A binder for this site on MraZ, a transcriptional regulator from Chitinivibrio alkaliphilus, has to cover aromatic and aliphatic side chains spread over helices, strands and loops while accommodating the charged groups between them. All structures and effects described here were computed, not measured experimentally.

Target sequence: MIVGDSVINRFIGTYEYSVDSKGRVNVPAKFRRSIDSCSDTTLYIRMAPNNALWIYPEDVWQAEAEKLARLPKTPKNLKYYSMVYRSMTDSVIDSQGRITISGKQLSHVGTASKVALVGMGDFIEVIHPDALVQDTEDFDELFYSAAAEFEHE

Starting minibinder, 70 residues in three helices: SAFEAIARAVRERMYEILRREGESGAYAFLRRFFYEAAERYERSDSEEERELYRRLMAVVPELRFELEMQ

The predicted pose of the binder on its target:
């Protein structure tokens, strides 16, 4: 899979939006511009681990689907593959800048009223806003230890 | 290489967190790592540093797939 600047930098930022009575939620203008530059603007929405949804542009979904298809065909993997595909919907951004999330998908997130959209580079994560809790991680130490094997700064 | 060393350390830390805090902690750690790498990418003074952090951002999709397939 090619992971270049145009894909891994496609979605960066965290946004909270209300969900309307029909399951519609705004997509930030920054994300919409990135999506509009794609050859196919259809978005694929799946249920994901840890009460999340993952929203993929077409090219990213095709790469992910290919990875799933290459898994060994054990009962566990076939069941997981089936679950992923059965959970999926597709949506395009409407004239008001919104996408539609199904009731079942909102139930999986654990909310009917508000979501957080988190850019994760090549896809958008949808979670309950309360899941944005931050733990402290010492990335300076993590990177410093590894960089010491290479050279001083 | 610095990329290989950091990627290995990140992967090891992810699995440590998975054991200690479960999937919720591991996915949150990957989100934090992605944003840390993205911030460093933005602040990098050289093409070599920018490339390092760009590659580290790209590690996140691979590690996320590993977690998914647990």
């Amino acid at each position: 899979m090619i992971v270049g600047d145009s894909v891994i930098n496609r979605f960066i930022g965290t946004y909270e939006y209300s969900v309307d009575s029909k399951g519609r939620v705004n997509v930030p203008a920054k994300f919409r511009r990135s999506i509009d530059s794609c050859s196919d603007t259809t978005l694929y929405i799946r249920m994901a681990p840890n009460n999340a949804l993952w929203i993929y542009p077409e090219d990213v979904w095709q790469a992910e689907a290919e990875k799933l298809a290459r898994l060994p065909k054990t009962p566990k993997n076939l069941k997981y593959y089936s679950m992923v595909y059965r959970s999926m919907t597709d949506s395009v951004i409407d004239s008001q800048g919104r996408i539609t999330i199904s009731g079942k998908q909102l139930s999986h997130v654990g909310t009917a009223s508000k979501v957080a959209l988190v850019g994760m580079g090549d896809f958008i994560e949808v979670i309950h806003p309360d899941a944005l809790v931050q733990d402290t991680e010492d990335f300076d130490e993590l990177f410093y230890s590894a960089a010491a094997e290479f050279e001083h700064e | 290489s610095a990329f290989e060393a950091i990627a290995r350390a990140v992967r090891e830390r992810m699995y440590e967190i998975l054991r200690r805090e479960g999937e919720s902690g591991a996915y949150a750690f990957l989100r934090r790592f992605f944003y840390e790498a993205a911030e460093r990418y933005e602040r990098s003074d050289s093409e070599e540093e920018r490339e390092l952090y760009r590659r580290l951002m790209a590690v996140v999709p691979e590690l996320r797939f590993e977690l998914e397939m647990q």

Each candidate was made from, and compared with, the baseline, meaning the best design so far.

Met69→Leu, in helix 3, left predicted affinity about the same. Leucine kept methionine's contacts with target Leu71 and Tyr80, so either hydrophobic side chain seemed adequate. An added backbone hydrogen bond to target Lys76 brought no evident benefit.

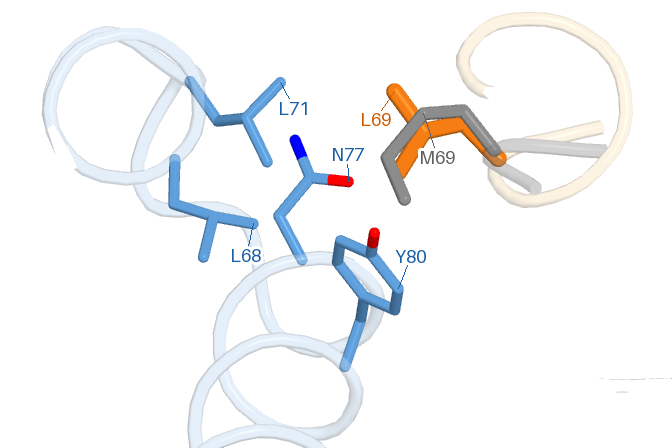
Met69→Leu, with the old side chain gray, the new one orange, and target Leu68, Leu71, Asn77 and Tyr80 blue. Throughout, dashed lines are the polar contacts of just the one model drawn; the description keeps to bonds found in a majority of the models.

Arg8→Lys, in helix 1, made little difference to predicted binding. The charge was conserved, and neither residue engaged the target consistently.

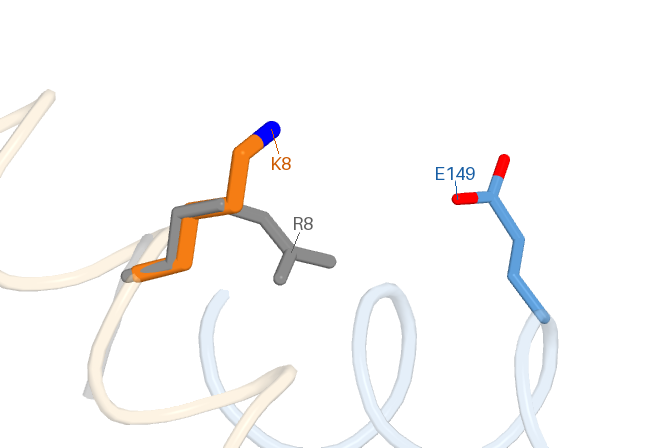
Arg8→Lys with target Glu149.

Phe34→Asn, in helix 2, was predicted to impair binding. The ring had rested against target Ile8, Ile12, Met120 and Gly121, whereas asparagine reached only Met120. Neighboring binder Tyr35 also lost its hydrogen bonds. A small polar amide probably could not cover this nonpolar patch.

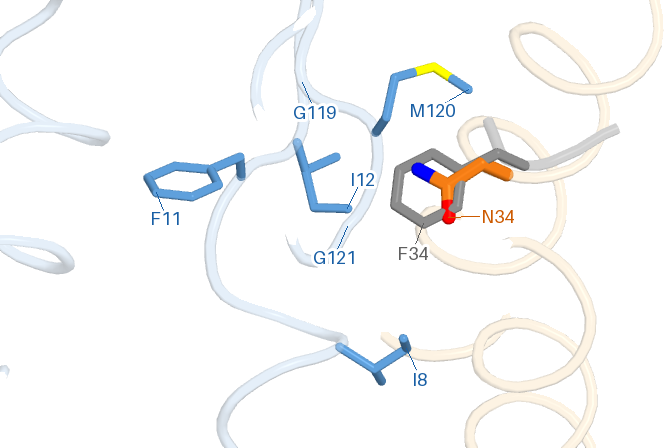
Phe34→Asn with target Ile8, Ile12, Met120 and Gly121.

The candidate combining Phe29→Tyr and Arg40→Gly in helix 2 with Arg54→Tyr in helix 3 was predicted to bind about as well as the baseline. Binder Tyr29 retained target Phe139, while the arginines' salt bridges to target Asp140 and Asp5 disappeared. New contacts from binder Tyr54 to target Ile8 and Asn9 may have compensated.

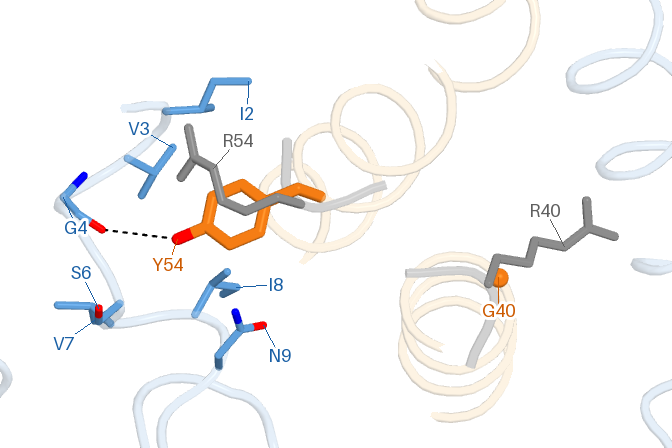
Arg54→Tyr and Arg40→Gly with target Val7, Ile8 and Asn9.

With Tyr35→Leu, in helix 2, predicted affinity rose, and this became the baseline. Leucine stayed against target Val118 but gave up target Ile12 and hydrogen bonds to the backbone of Gly13 and Gly119. Elsewhere, binder Ser24 and Tyr41 gained hydrogen bonds to target Asn50 and Asn9, respectively, and binder Arg31 reached target Ile127. The smaller side chain may have let the helix settle more favorably.

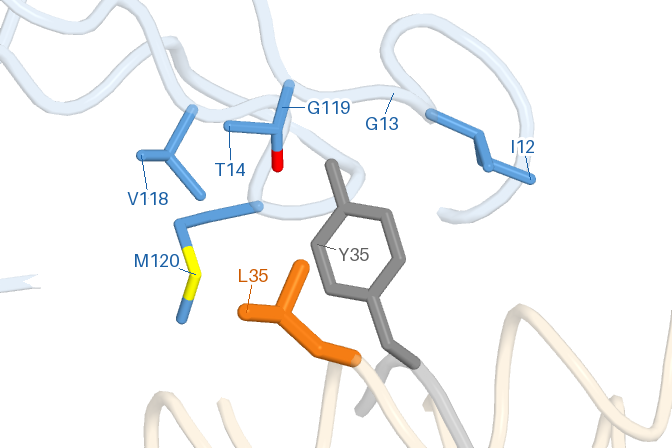
Tyr35→Leu with target Ile12, Gly13, Val118 and Gly119.

Ala2→Arg, in helix 1, gave an equivalent predicted binder. Alanine had grazed target Phe150 and arginine merely brushed target Ala147, with no partner for its charge.

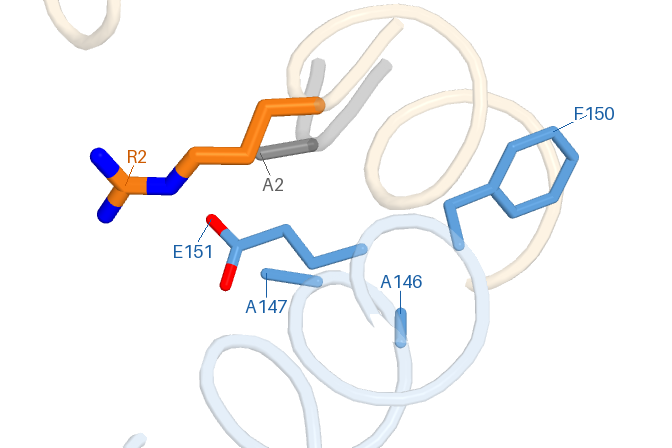
Ala2→Arg with target Ala147 and Phe150.

Arg32→His and Phe33→His in helix 2, together with Glu68→Met in helix 3, left predicted affinity essentially unchanged. Binder His32 exchanged a salt bridge with target Asp135 for hydrogen bonds to the target backbone, and binder His33 kept target Phe139 but lost Phe143. Binder Met68 lay against target Trp54 and Tyr80, without glutamate's salt bridge to target Arg46. Gains and losses may have canceled.

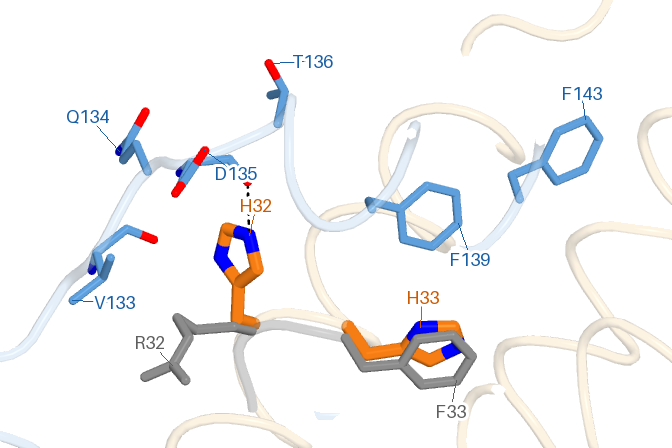
Arg32→His and Phe33→His with target Val133, Asp135, Phe139 and Phe143.

After Ala5→Ile, in helix 1, predicted affinity held steady. Contact with target Ala146 gave way to a glancing approach to Ser145, so the extra hydrophobic bulk apparently found little to cover.

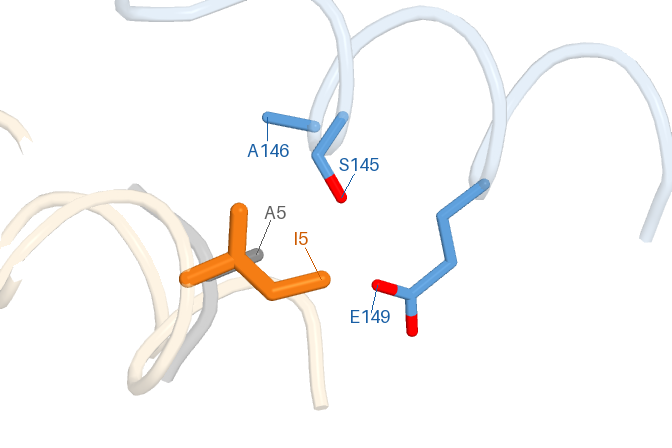
Ala5→Ile with target Ser145, Ala146 and Glu149.

Tyr41→Met in helix 2, Glu68→Gln in helix 3 and Gln70→Asp at the C-terminus together made a poorer predicted binder. Hydrogen bonds to target Asn9, Tyr80 and Lys76 vanished, as did the salt bridge to target Arg46, and all three new residues made only marginal contact. Binder Glu42 also lost its pairing with target Lys30. The accumulated losses probably mattered, but no single substitution could be blamed.

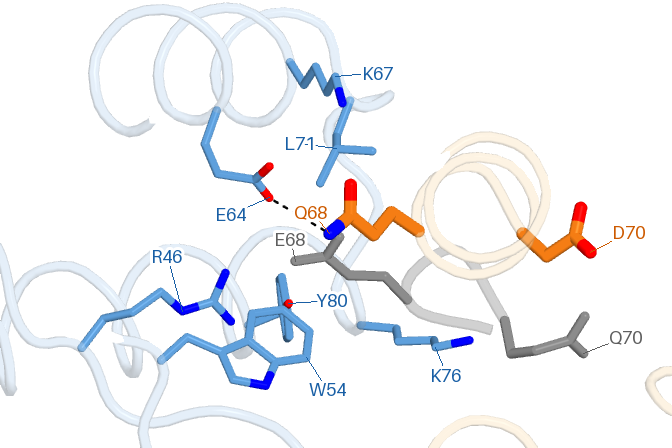
Glu68→Gln and Gln70→Asp with target Arg46, Trp54, Lys76 and Tyr80.

Glu42→Gln, in helix 2, had no appreciable effect on predicted binding. The neutral amide gave up the salt bridge to target Lys30 and most contact with target Ile12, suggesting that both were dispensable.

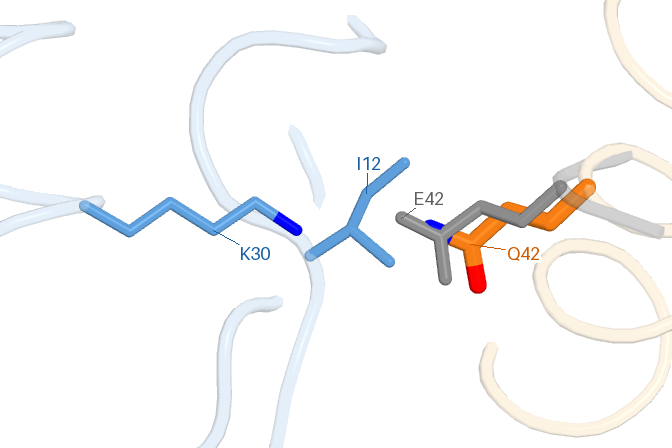
Glu42→Gln with target Ile12 and Lys30.

Ala58→Val, in helix 3, was predicted to bind much like the baseline. Alanine had only skimmed target Ile8, while valine sat against both Ile8 and Asp5 of the target. Extra contact alone was evidently not enough.

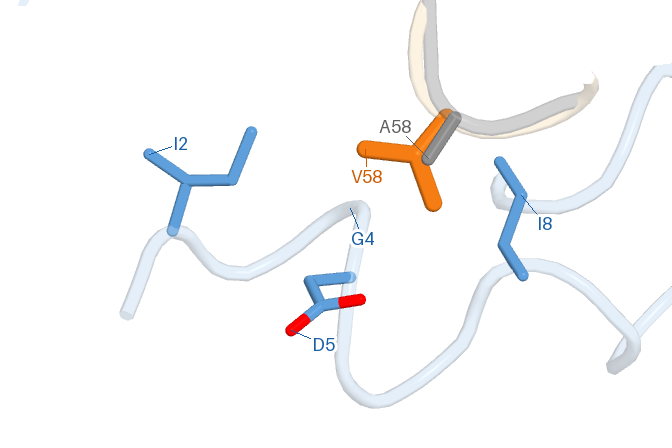
Ala58→Val with target Asp5 and Ile8.

Ile6→Phe in helix 1, with Tyr27→Phe and Ala28→Gly in helix 2, was predicted to improve binding, and all three entered the baseline. Binder Phe6 kept target Ala146 and traded Phe143 for Leu142 and Phe150, while binder Ala2, Phe3 and Leu52 gained contacts along that same target helix. Binder Phe27 added target Asn50 to Pro49 and Trp54, and the glycine made no lasting contact. Broader nonpolar coverage was a plausible cause, though the individual contributions were not separated.

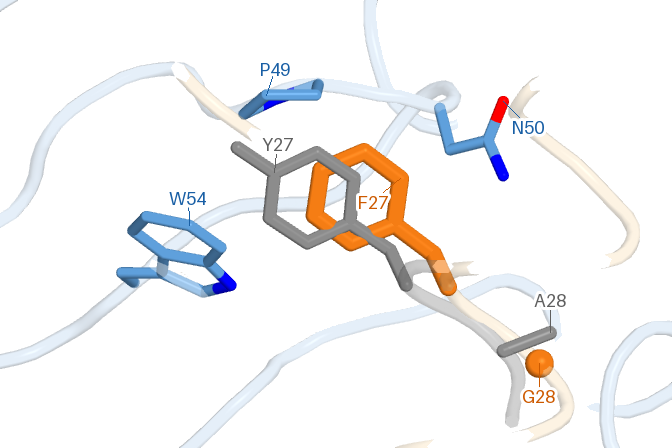
Tyr27→Phe and Ala28→Gly with target Pro49, Asn50 and Trp54.

Arg32→Asn, in helix 2, left predicted affinity where it was. Asparagine remained against target Phe139 without the salt bridge to target Asp135. As with the earlier histidine, a firm positive charge seemed unnecessary here.

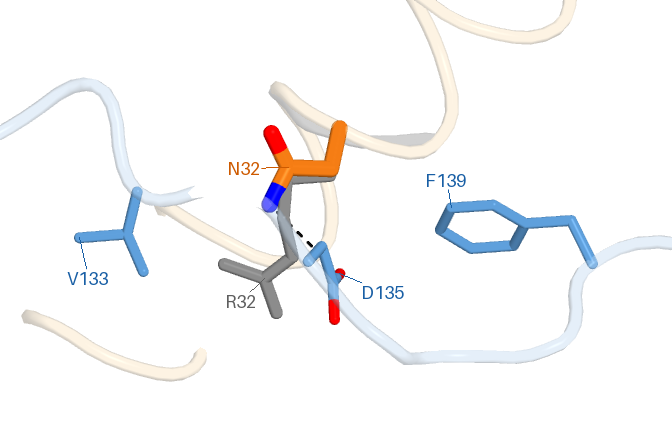
Arg32→Asn with target Val133, Asp135 and Phe139.

Leu56→Tyr, in helix 3, produced a comparable predicted binder. Tyrosine kept contact with target Phe143, hydrogen-bonded to its backbone and extended to target Ala146 and Phe150. However, binder Arg54 lost its hold on target Asp5 and Ile8, possibly offsetting the gain.

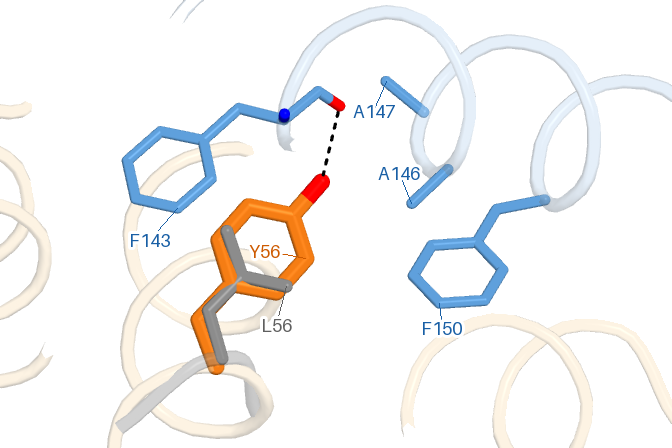
Leu56→Tyr with target Phe143, Ala146 and Phe150.

With Phe6→Met in helix 1, plus Ala37→Pro and Arg40→Lys in helix 2, predicted binding scarcely changed. Methionine still covered target Ala146 and Phe150, and proline still met target Phe143, but lysine lost arginine's contacts with target Asp140 and Phe143. Proline usually strains a helix, and the contacts did not explain this tolerance.

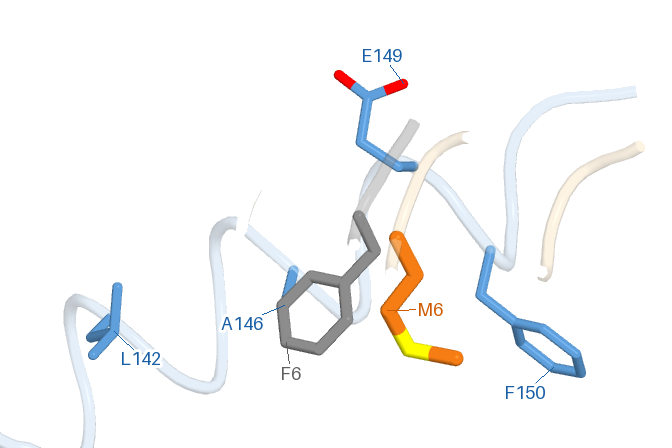
Phe6→Met with target Leu142, Ala146 and Phe150.

For Glu68→Tyr, in helix 3, predicted affinity was lower. Tyrosine stayed against target Trp54 and Tyr80 and hydrogen-bonded to target Arg46 and Glu64, but lost glutamate's salt bridge to Arg46 and hydrogen bond to Tyr80. Since methionine had been tolerated here in combination, charge loss was probably not the whole explanation. The rigid ring may have shifted the binder, whose Ala2, Phe3 and Phe29 all lost contacts.

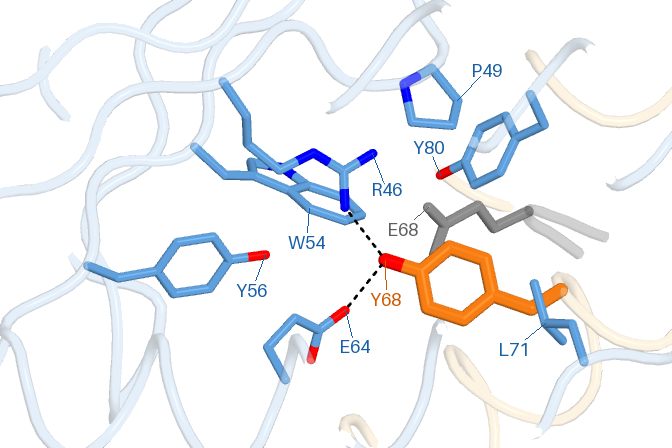
Glu68→Tyr with target Arg46, Trp54, Glu64 and Tyr80.

The Arg31→Asp candidate, altered in helix 2, was predicted to bind worse. Arginine had stretched across target Val118, Met120 and Ile127 and paired with Glu125. Aspartate kept only the packing against Met120 and put a negative charge near that glutamate. Shorter reach and repulsion probably both contributed.

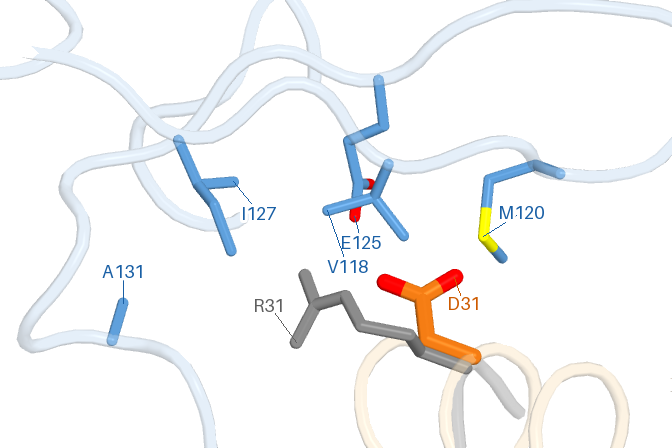
Arg31→Asp with target Val118, Met120, Glu125 and Ile127.

When Glu42→Tyr was introduced in helix 2, predicted affinity fell. Tyrosine retained target Ile12 and lost the salt bridge to target Lys30, but glutamine had lost that bridge without penalty. Ring bulk was therefore the likelier problem, consistent with neighboring binder Tyr41 losing contact with target Ile12.

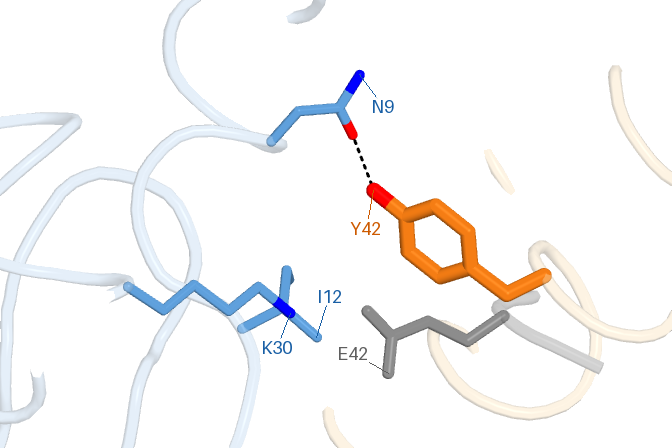
Glu42→Tyr with target Asn9, Ile12 and Lys30.

Phe6→Tyr in helix 1, combined with Glu62→Phe and Met69→Asp in helix 3, was predicted to impair binding. Binder Tyr6 left target Leu142 and Ala146, lying against Glu149 and Phe150, and binder Phe62 lost glutamate's contact with target Met1. Binder Asp69 kept target Leu71 but lost Tyr80 and the backbone hydrogen bond to Lys76. Added polarity at two hydrophobic patches may have been responsible, although no substitution was tested alone.

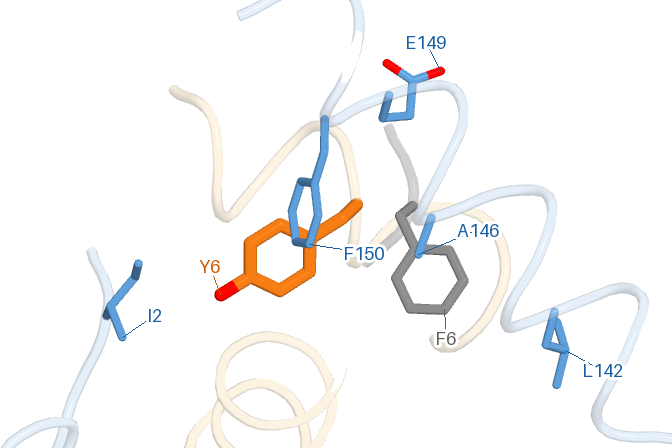
Phe6→Tyr with target Leu142, Ala146, Glu149 and Phe150.

The best design overall carried Ile6→Phe, Tyr27→Phe, Ala28→Gly and Tyr35→Leu, and it was predicted to bind far better than the starting design, with a confidently modelled interface.

Final sequence: SAFEAFARAVRERMYEILRREGESGAFGFLRRFFLEAAERYERSDSEEERELYRRLMAVVPELRFELEMQ

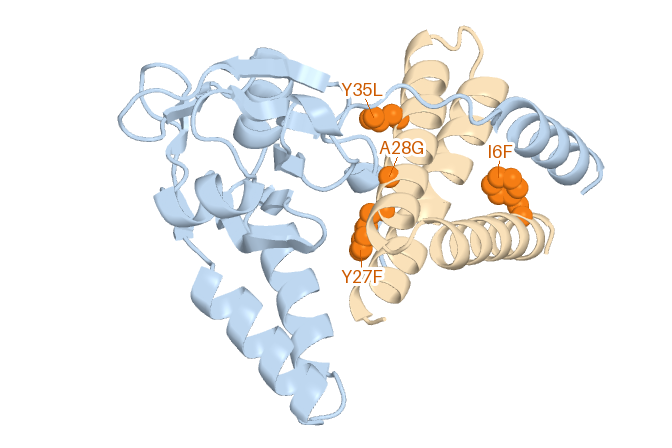
The final complex, with the target pale blue, the binder pale orange and the side chains that differ from the start as orange spheres.

Taken together, the predictions favored a largely hydrophobic interface built around binder helix 2. At binder position 34 they preferred a large nonpolar ring to a small amide against target Ile8 and Met120, and at position 35 leucine to tyrosine against target Val118. Binder position 31 was better served by a long, positive side chain that could cover nonpolar surface and pair with target Glu125.

On the flanks, the predictions favored binder Phe6, Phe27 and Gly28 as a set, with the rings facing target Phe150 and Trp54, respectively. Methionine was tolerated at binder position 6 in combination, and either methionine or leucine suited position 69 against target Leu71 and Tyr80. Nothing tried at binder position 68 surpassed glutamate, paired with target Arg46.

The predictions argued against aspartate at binder position 31, asparagine at 34 and tyrosine at 42 or 68. From combined substitutions only, they also cautioned against added polarity at 6 and 69, and against removing the polar contacts of 41, 68 and 70 together. The salt bridges made by binder positions 32 and 42 could each be given up to a neutral amide with little predicted cost.